Side-chain replacements in a minibinder directed at UbiB

The target is the ubiquinone biosynthesis protein UbiB from Xanthomonadales.

Target sequence, possibly a single domain of the protein: MTASTCPTDIQRLLRVNHSGEFGAIGIYQAQRLLARLTWPQGVTLVDEMLQHERGHLARFGDLLVRRGIRSCYALPLWRLGGWLLGALTGLFGRRGILLCTFSVESTVLHHLAEQRGQLAGRDEEFVALIADIEHEERAHRDHGLAYAATPNLPLRAIDALARTATKFAIRLSLRF

Starting binder sequence: NDDDAEKPADALLFSFSYYALEAGIPGGKSFFVAVALYVANRADKKGNDKLRDAVIDILKEALA

Co-folded model of the target and the binder:
């Protein structure tokens, strides 16, 4: 399958997912750095999540390359935006890091579920890849589940920021 | 567990300088070294030995 045979809407979804993983890498890179200062015990967990996202990036990237589809023009902005969100949330240690992960991954999982519906019967290779990635994203989300249930005011602000930034980035990326 | 304004600002500056190093921005290595030394020195003057040592360890790792 090449870019000339792949529907444009599927190309955009793949590009968005690839770009989103680049943003997630930025988040976890900044959080891994700041966790050394604010939550040293969590550095290993954040590093594991980062390695999972690098794997996701590679899988979506390989699919882009095999199909001759270009990557997003704004990958540096995705990484920078992710780094900013990760740095802000990483300052709050365990609570900020895990709530940010919960909020971002919840938004991403919703997006992935919508994609599976759009792609079913049209692109089973992409659907299978999404399903594999969803398993790891749920595990990441679940680390923050306790903080989502009873957030205080600063945690509510982190949740709102993370969800809004993720939704905006997805919408913006569908246009590039 | 002290969250004064100086700590968050220094940590953010340090994080941004590390991004500049990793992104390969021209002059990013020099910027990172300068910021890391600045943050470590401020931590030392405030008696925050843990922050000082963590920043120095990260600096050493990045330059290894």
């Amino acid at each position: 399958m090449t870019a000339s045979t792949c529907p444009t809407d599927i190309q955009r979804l793949l590009r968005v997912n690839h770009s989103g993983e680049f943003g997630a890498i930025g988040i976890y890179q900044a959080q891994r750095l700041l966790a050394r200062l604010t939550w040293p015990q969590g550095v290993t967990l954040v590093d594991e999540m980062l390695q999972h996202e690098r794997g996701h990036l590679a899988r979506f990237g390989d699919l882009l390359v095999r199909r001759g589809i270009r990557s997003c023009y704004a990958l540096p902005l995705w990484r920078l935006g992710g780094w900013l969100l990760g740095a802000l949330t990483g300052l709050f240690g365990r609570r900020g890091i895990l709530l940010c992960t919960f909020s971002v991954e919840s938004t991403v999982l919703h997006h992935l579920a919508e994609q599976r519906g759009q792609l079913a019967g049209r692109d089973e290779e992409f659907v299978a890849l999404i399903a594999d990635i969803e398993h790891e994203e749920r595990a990441h989300r679940d680390h923050g589940l306790a903080y989502a249930a009873t957030p205080n005011l600063p945690l509510r602000a982190i949740d709102a920021l993370a969800r809004t930034a993720t939704k905006f980035a997805i919408r913006l990326s569908l246009r590039f | 567990n002290d969250d004064d304004a100086e700590k968050p600002a220094d940590a953010l500056l340090f994080s941004f300088s590390y991004y500049a190093l990793e992104a390969g921005i021209p002059g990013g290595k020099s910027f990172f070294v300068a910021v890391a030394l600045y943050v470590a020195n401020r931590a030392d003057k405030k008696g925050n030995d843990k922050l000082r040592d963590a920043v120095i360890d990260i600096l050493k790792e990045a330059l290894a």

All structures here are predicted, and every binding outcome is computed from their interfaces rather than measured.

The first candidate carries Pro8→Arg in the binder's first helix, where proline only grazes target Leu91. Predicted binding to the target improves after this replacement, and the candidate becomes the current lead. Arg8 lies against target Leu91 and Phe92, although binder Ser15 gives up a side-chain hydrogen bond to target Trp83. Arginine has a long hydrocarbon stem beneath its charged tip, which probably covers hydrophobic surface that proline cannot reach.

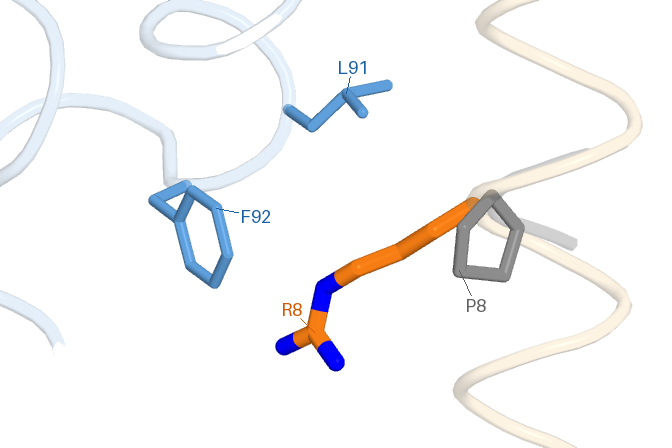
Pro8→Arg, with the old side chain in gray, the new one in orange, and target Leu91 and Phe92 in blue. In every panel, a dashed line is a polar contact in that particular model; the text follows the consensus of the predictions, so the two can differ.

Phe14→Val alters a first-helix residue in light contact with target Leu33 and Leu37. The resulting complex is predicted to be far looser than that of the current lead. The candidate has no reliable placement on the target, so its contacts cannot be read. The ring may support the binder's own fold, or valine, which branches at its β-carbon, may suit the helix poorly.

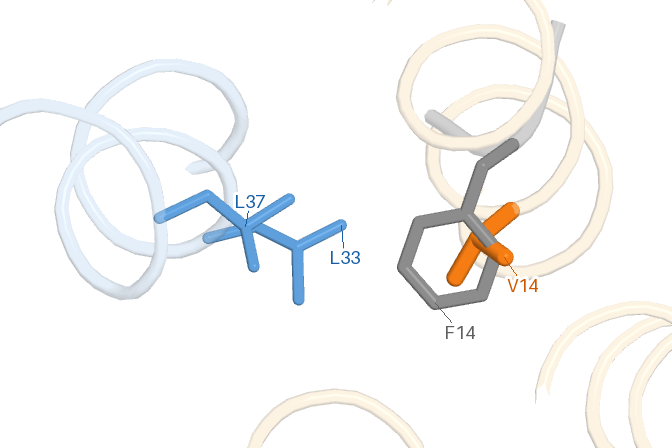
Phe14→Val beside target Leu33 and Leu37.

Arg8→Tyr + Phe16→Tyr changes the arginine resting on target Leu91 and Phe92 and a first-helix phenylalanine resting on target Trp83 and Leu84. The pair appears highly detrimental to predicted binding. No convincing bound arrangement emerges. A hydroxyl at position 16 could be costly to bury among nonpolar groups, but either replacement may be responsible.

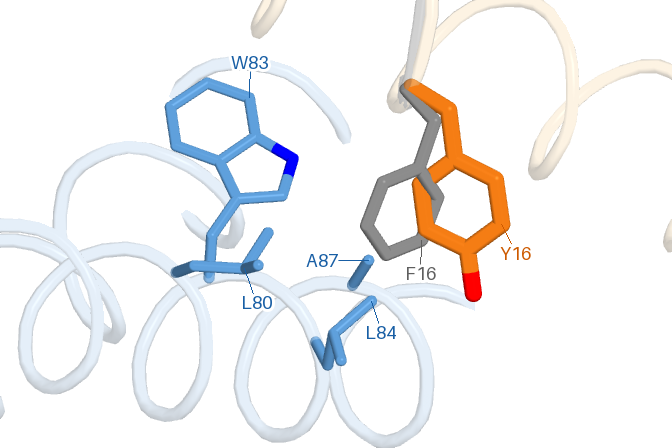
Phe16→Tyr with target Leu80, Trp83, Leu84 and Ala87.

The next candidate combines Ser15→Pro + Tyr19→Trp in the first helix. Ser15 touches target Leu34 and makes a backbone hydrogen bond with target Trp83, while Tyr19 lies against target Arg79, Leu80 and Trp83. The computed consequence is that binding worsens greatly. The model offers no dependable complex. Proline lacks the amide hydrogen needed within a helix and is the natural suspect, though the bulkier tryptophan may contribute.

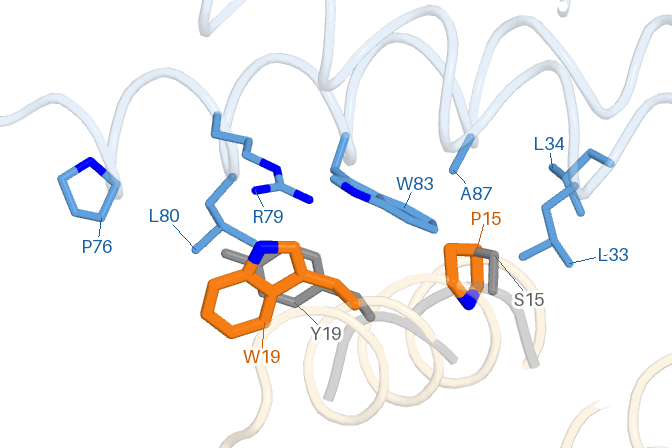
Ser15→Pro + Tyr19→Trp among target residues including Leu34, Arg79, Leu80 and Trp83.

Leu12→Phe + Tyr18→Leu also falls in the first helix, where Leu12 sits against target Ala87, Leu88 and Leu91, and Tyr18 against target Leu33 and Trp83. Predicted binding after these replacements is sharply reduced. The binder's position on the target becomes uncertain. Both new side chains are hydrophobic, which suggests that shape matters at one or both sites.

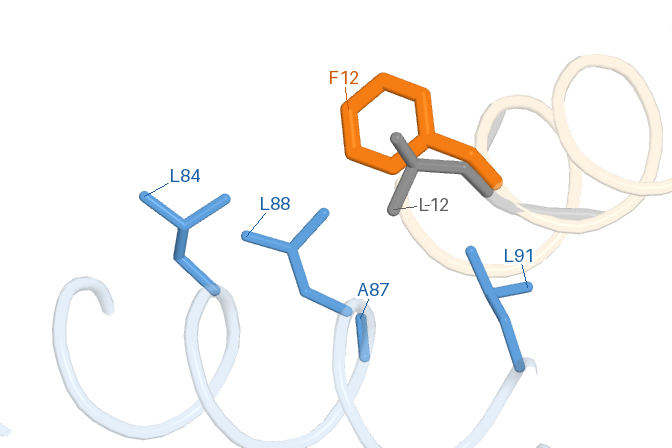
Leu12→Phe, superimposed on the earlier design's pose, with target Leu84, Ala87, Leu88 and Leu91.

Tyr18→Ser + Ile58→Lys replaces the tyrosine that meets target Leu33 and Trp83, along with a third-helix isoleucine that meets target Leu33 and Arg36. This complex is expected to be much looser than that of the current lead. It cannot be modelled with confidence. Serine removes a broad ring and lysine may bring a positive charge close to target Arg36, two plausible penalties that this candidate cannot separate.

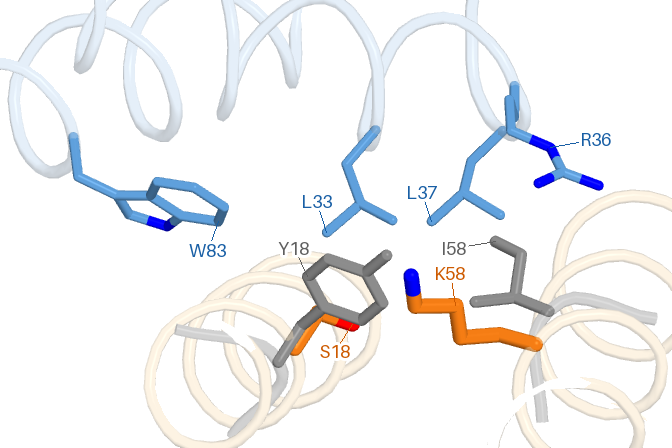
Tyr18→Ser + Ile58→Lys, overlaid on the earlier design's pose, with target Leu33, Arg36, Leu37 and Trp83.

Arg8→Gly removes the side chain that covers target Leu91 and Phe92. The replacement appears detrimental to predicted binding, and Arg8 stays. Glycine only brushes target Leu91, much as the original proline did. This supports the inference that arginine helps through its reach, and that simply removing proline is not enough.

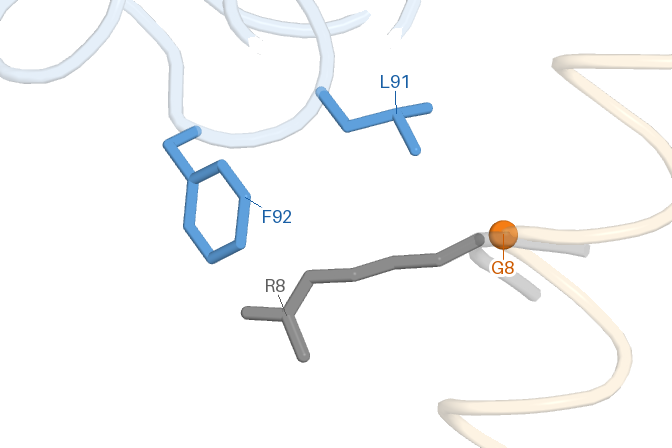
Arg8→Gly next to target Leu91 and Phe92.

Ala11→Met lengthens a first-helix residue that just reaches target Leu34, Leu37 and Leu91. The predicted consequence is that binding improves greatly, and this candidate, with Arg8 and Met11, becomes the current lead. Met11 settles against target Leu37, Thr38 and Leu91, and binder Phe14 now presses on target Leu37. The flexible, nonpolar methionine probably fills space that alanine left open between two helical stretches of the target.

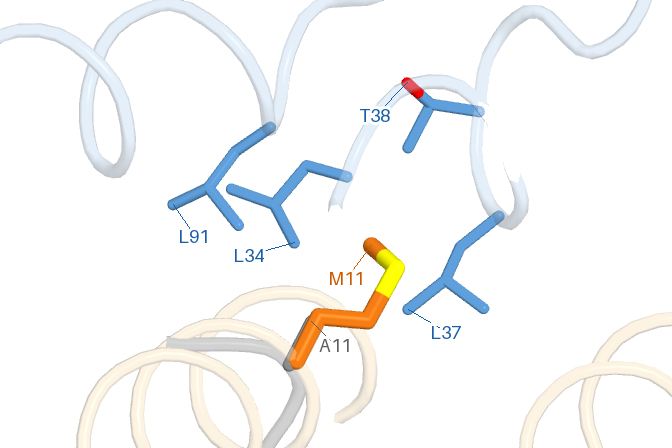
Ala11→Met with target Leu34, Leu37, Thr38 and Leu91.

Tyr19→Thr puts a small polar residue in place of the ring that, in the current lead, lies on target Leu80 and Trp83. Modelled binding after the replacement is greatly reduced. Thr19 forms a hydrogen bond with target Trp83 but no longer covers Leu80. Binder Ser15 shifts its packing from target Leu34 to Trp83, and binder Leu12 loses target Ala87 and Leu88. The hydrogen bond seems a poor exchange for a ring that may help seat the whole helix.

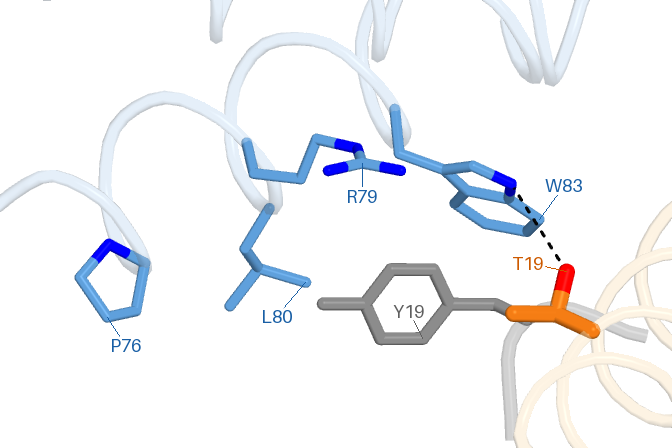
Tyr19→Thr with target Pro76, Arg79, Leu80 and Trp83.

Glu61→Trp changes a third-helix residue that forms a salt bridge with target Arg36. The complex bearing it is predicted to be far looser than that of the current lead. Tryptophan finds no lasting contact with the target, although binder Ile58 gains one with target Leu37. The lost charge pair is the likely cause, since a large hydrophobic group offers little without a surface to rest on.

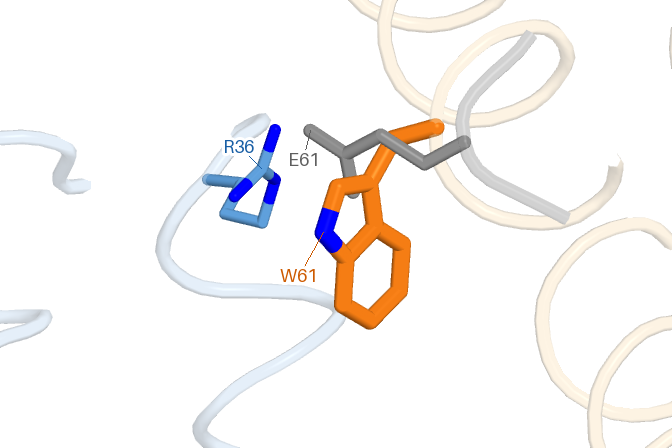
Glu61→Trp near target Arg36.

Met11→Leu + Tyr19→Ile exchanges the methionine touching target Leu37, Thr38 and Leu91 and the tyrosine touching target Leu80 and Trp83. Together they appear strongly detrimental to computed binding. Of those target partners, Leu11 keeps only Leu37 and Ile19 only Trp83. Binder Val55 and Ile58 pick up target Leu37, but binder Leu12 leaves target Ala87, and target Trp83 loses both its backbone hydrogen bond with binder Ser15 and its packing with binder Phe16. Each shorter side chain probably spans less of the surface, though their shares of the loss are unknown.

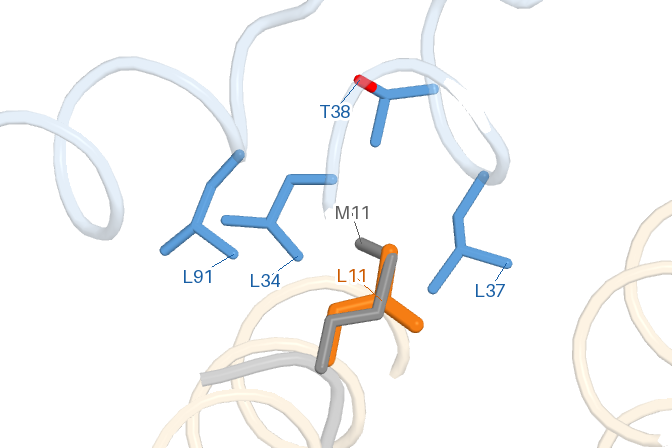
Met11→Leu beside target Leu34, Leu37, Thr38 and Leu91.

Tyr19→Val sets a small nonpolar residue where the ring meets target Leu80 and Trp83. The modelled result is that binding worsens severely. Val19 still touches target Trp83 but misses Leu80, and the backbone hydrogen bond between binder Ser15 and target Trp83 disappears. Valine and threonine are alike in shape and fare alike despite differing in polarity, which points to short reach or β-branching as the problem.

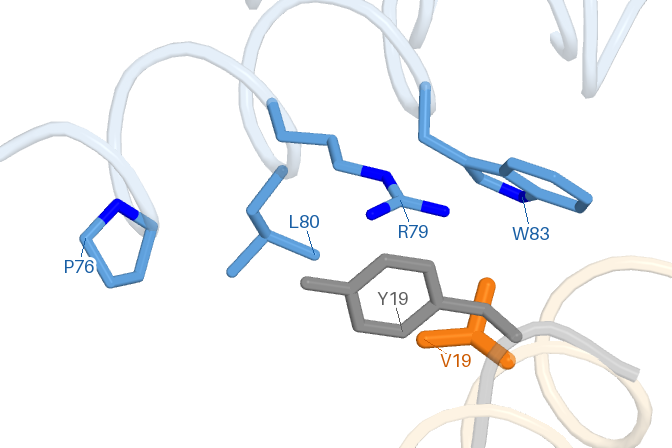
Tyr19→Val beside target Pro76, Arg79, Leu80 and Trp83.

Leu12→Ile moves the branch point of the side chain nestled against target Ala87, Leu88 and Leu91. Predicted binding after this replacement is much reduced. Ile12 touches the same residues, and the only contact lost is between binder Arg8 and target Phe92. The contacts do not explain so large an effect, although a branch next to the backbone could subtly alter how the helix sits.

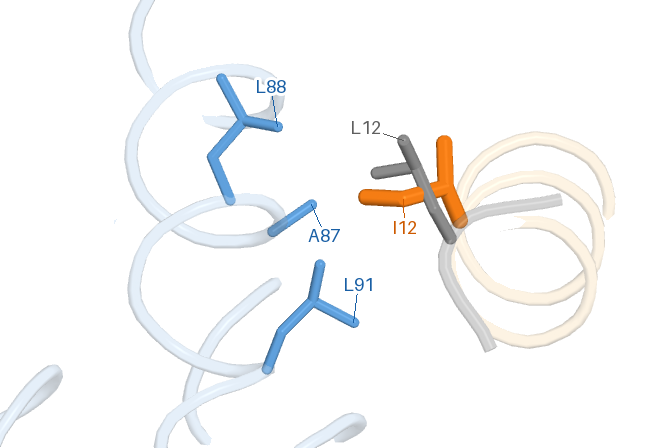
Leu12→Ile with target Ala87, Leu88 and Leu91.

Tyr19→Gln substitutes a flexible amide side chain for the ring on target Leu80 and Trp83. The complex is predicted to be looser than that of the current lead. Gln19 rests on target Trp83 and forms a hydrogen bond with it, but loses Leu80. Binder Ser15 trades its backbone hydrogen bond with that tryptophan for packing, binder Tyr18 parts from it, and binder Leu12 loses target Ala87. Glutamine costs less than threonine or valine, perhaps because it is longer and better suited to a helix, yet it does not match the ring.

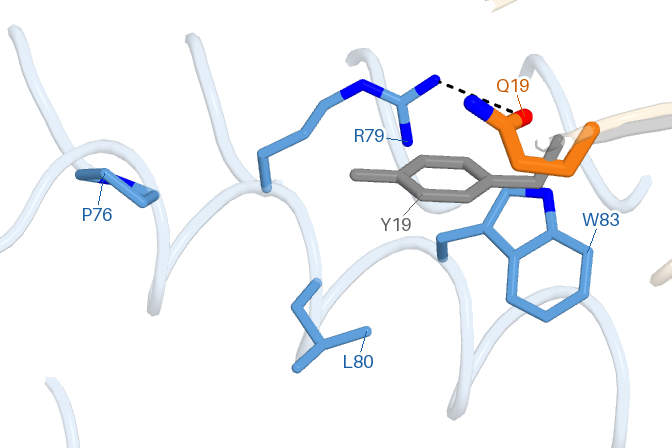
Tyr19→Gln near target Pro76, Arg79, Leu80 and Trp83.

Glu6→Asp shortens an acidic residue early in the first helix that has no persistent contact with the target. It appears inconsequential for predicted binding, and the current lead keeps Glu6. Aspartate likewise stays clear of the target, so the change presumably leaves both the interface and the charge as they were.

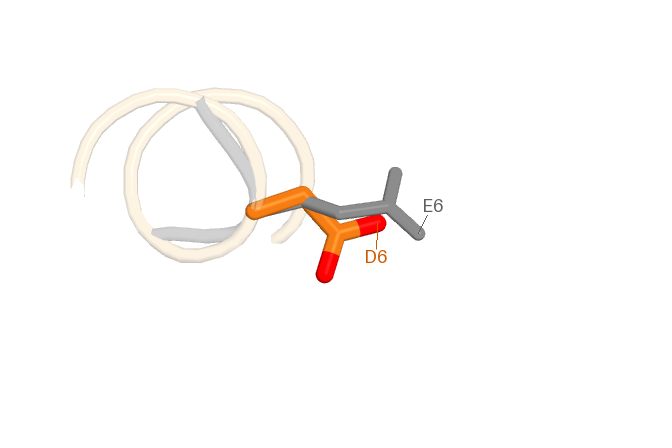
Glu6→Asp, with no target residue near enough to be drawn.

Ala23→Gln + Ser30→Lys pairs a first-helix position that skims target Arg79 with a second-helix position that makes no regular target contact. The computed consequence is that binding improves, and both replacements join Arg8 and Met11 in the current lead. Gln23 still only skims target Arg79 and Lys30 finds no steady partner, so the contacts leave the gain unexplained. An effect on the binder's fold or overall charge is possible, and neither replacement can be credited alone.

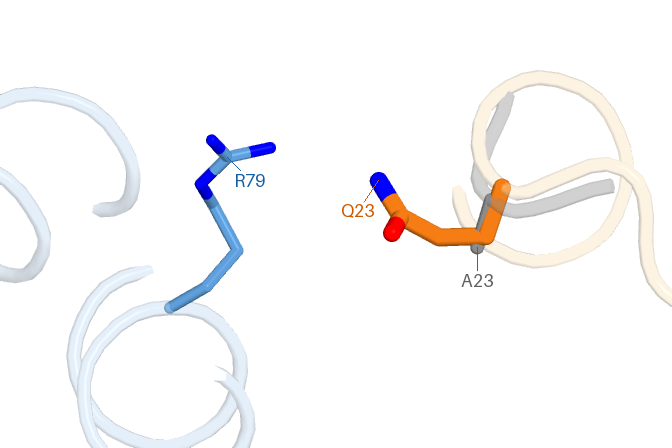
Ala23→Gln beside target Arg79.

Met11→Ile places a branched side chain where methionine reaches target Leu37, Thr38 and Leu91. Binding after the replacement is predicted to be reduced. Ile11 keeps target Leu37 and Leu91 but exchanges Thr38 for Leu34, while binder Ser15 loses its own contact with target Leu34. Alanine, leucine and isoleucine all fail to engage target Thr38, suggesting that methionine's unbranched length is what suits this site.

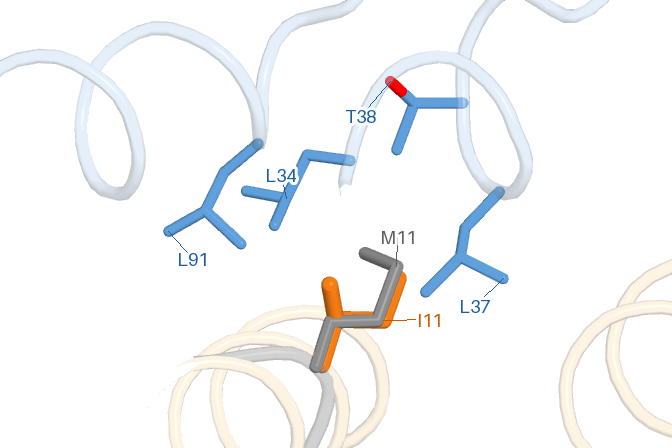
Met11→Ile among target Leu34, Leu37, Thr38 and Leu91.

Phe16→Leu swaps the ring lying on target Trp83 and Leu84 for a smaller aliphatic group. The complex is expected to be about as tight as that of the current lead, which retains Phe16. Leu16 makes only glancing contact with the same residues, and binder Leu12 loses target Ala87. Close packing at position 16 therefore seems to contribute little, at least while the residue stays nonpolar.

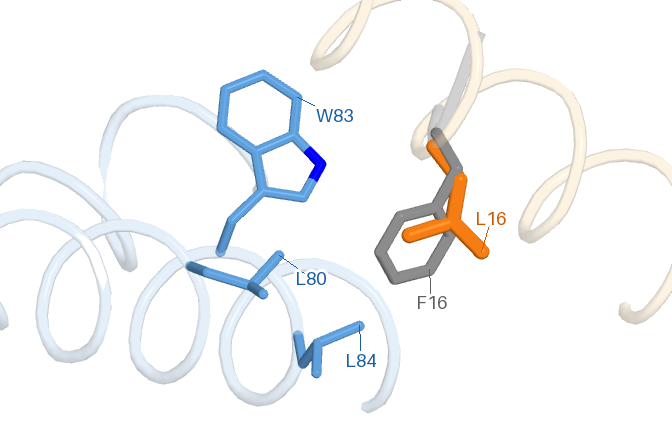
Phe16→Leu with target Leu80, Trp83 and Leu84.

Leu12→Val trims the side chain that meets target Ala87, Leu88 and Leu91. It appears detrimental to modelled binding and is not carried forward. Val12 holds only target Leu91, with which binder Arg8 now loses contact. Shorter reach may contribute, but it cannot explain why isoleucine suffered more against an earlier lead. Both are β-branched, so the simplest shared inference is that the site prefers leucine's shape.

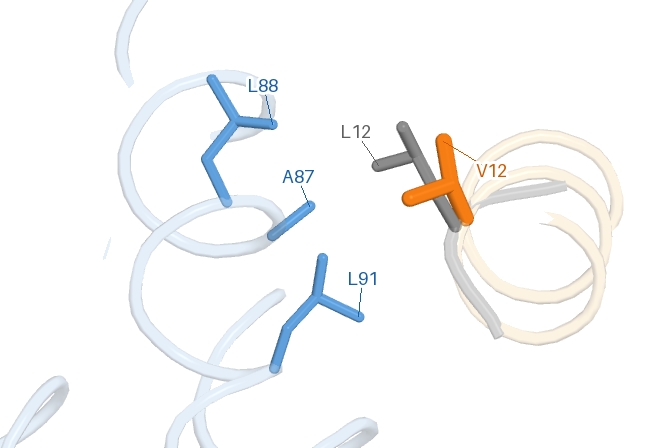
Leu12→Val beside target Ala87, Leu88 and Leu91.

The best design overall carries Pro8→Arg + Ala11→Met + Ala23→Gln + Ser30→Lys. It is predicted to bind far better than the starting design, and its interface is modelled with confidence.

Final binder sequence: NDDDAEKRADMLLFSFSYYALEQGIPGGKKFFVAVALYVANRADKKGNDKLRDAVIDILKEALA

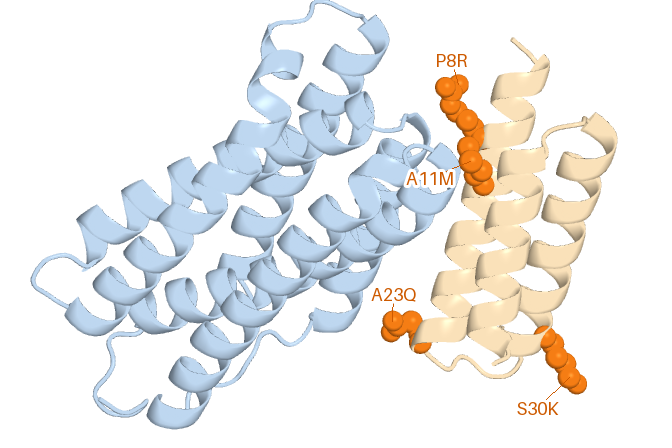
The whole final complex, with the target in pale blue, the binder in pale orange, and side chains that differ from the start as orange spheres.

The predictions favor a binder that lays its first helix along the target's leucine-rich helical surface around Trp83, with side chains long enough to span it. They favor arginine at binder position 8 to cover target Leu91 and Phe92, methionine at 11 to reach target Leu37, Thr38 and Leu91, and leucine at 12 to fit target Ala87, Leu88 and Leu91. Position 19 does best with tyrosine's ring across target Leu80 and Trp83, and position 14 with phenylalanine beside target Leu33 and Leu37. In the third helix, glutamate at 61 is favored as the partner of target Arg36.

Binder Ser15, Tyr18 and Ile58 also sit in the interface and are prudent to keep, though the evidence comes only from paired replacements, and binder Leu51 rests on target Leu37 but is untested. Position 16 tolerates leucine, position 6 tolerates aspartate, and Gln23 with Lys30 is favored as a pair. The predictions argue against β-branched residues at 11, 12, 14 and 19, against glycine or proline at 8, and against giving up aromatic packing for a hydrogen bond or the salt bridge for hydrophobic bulk.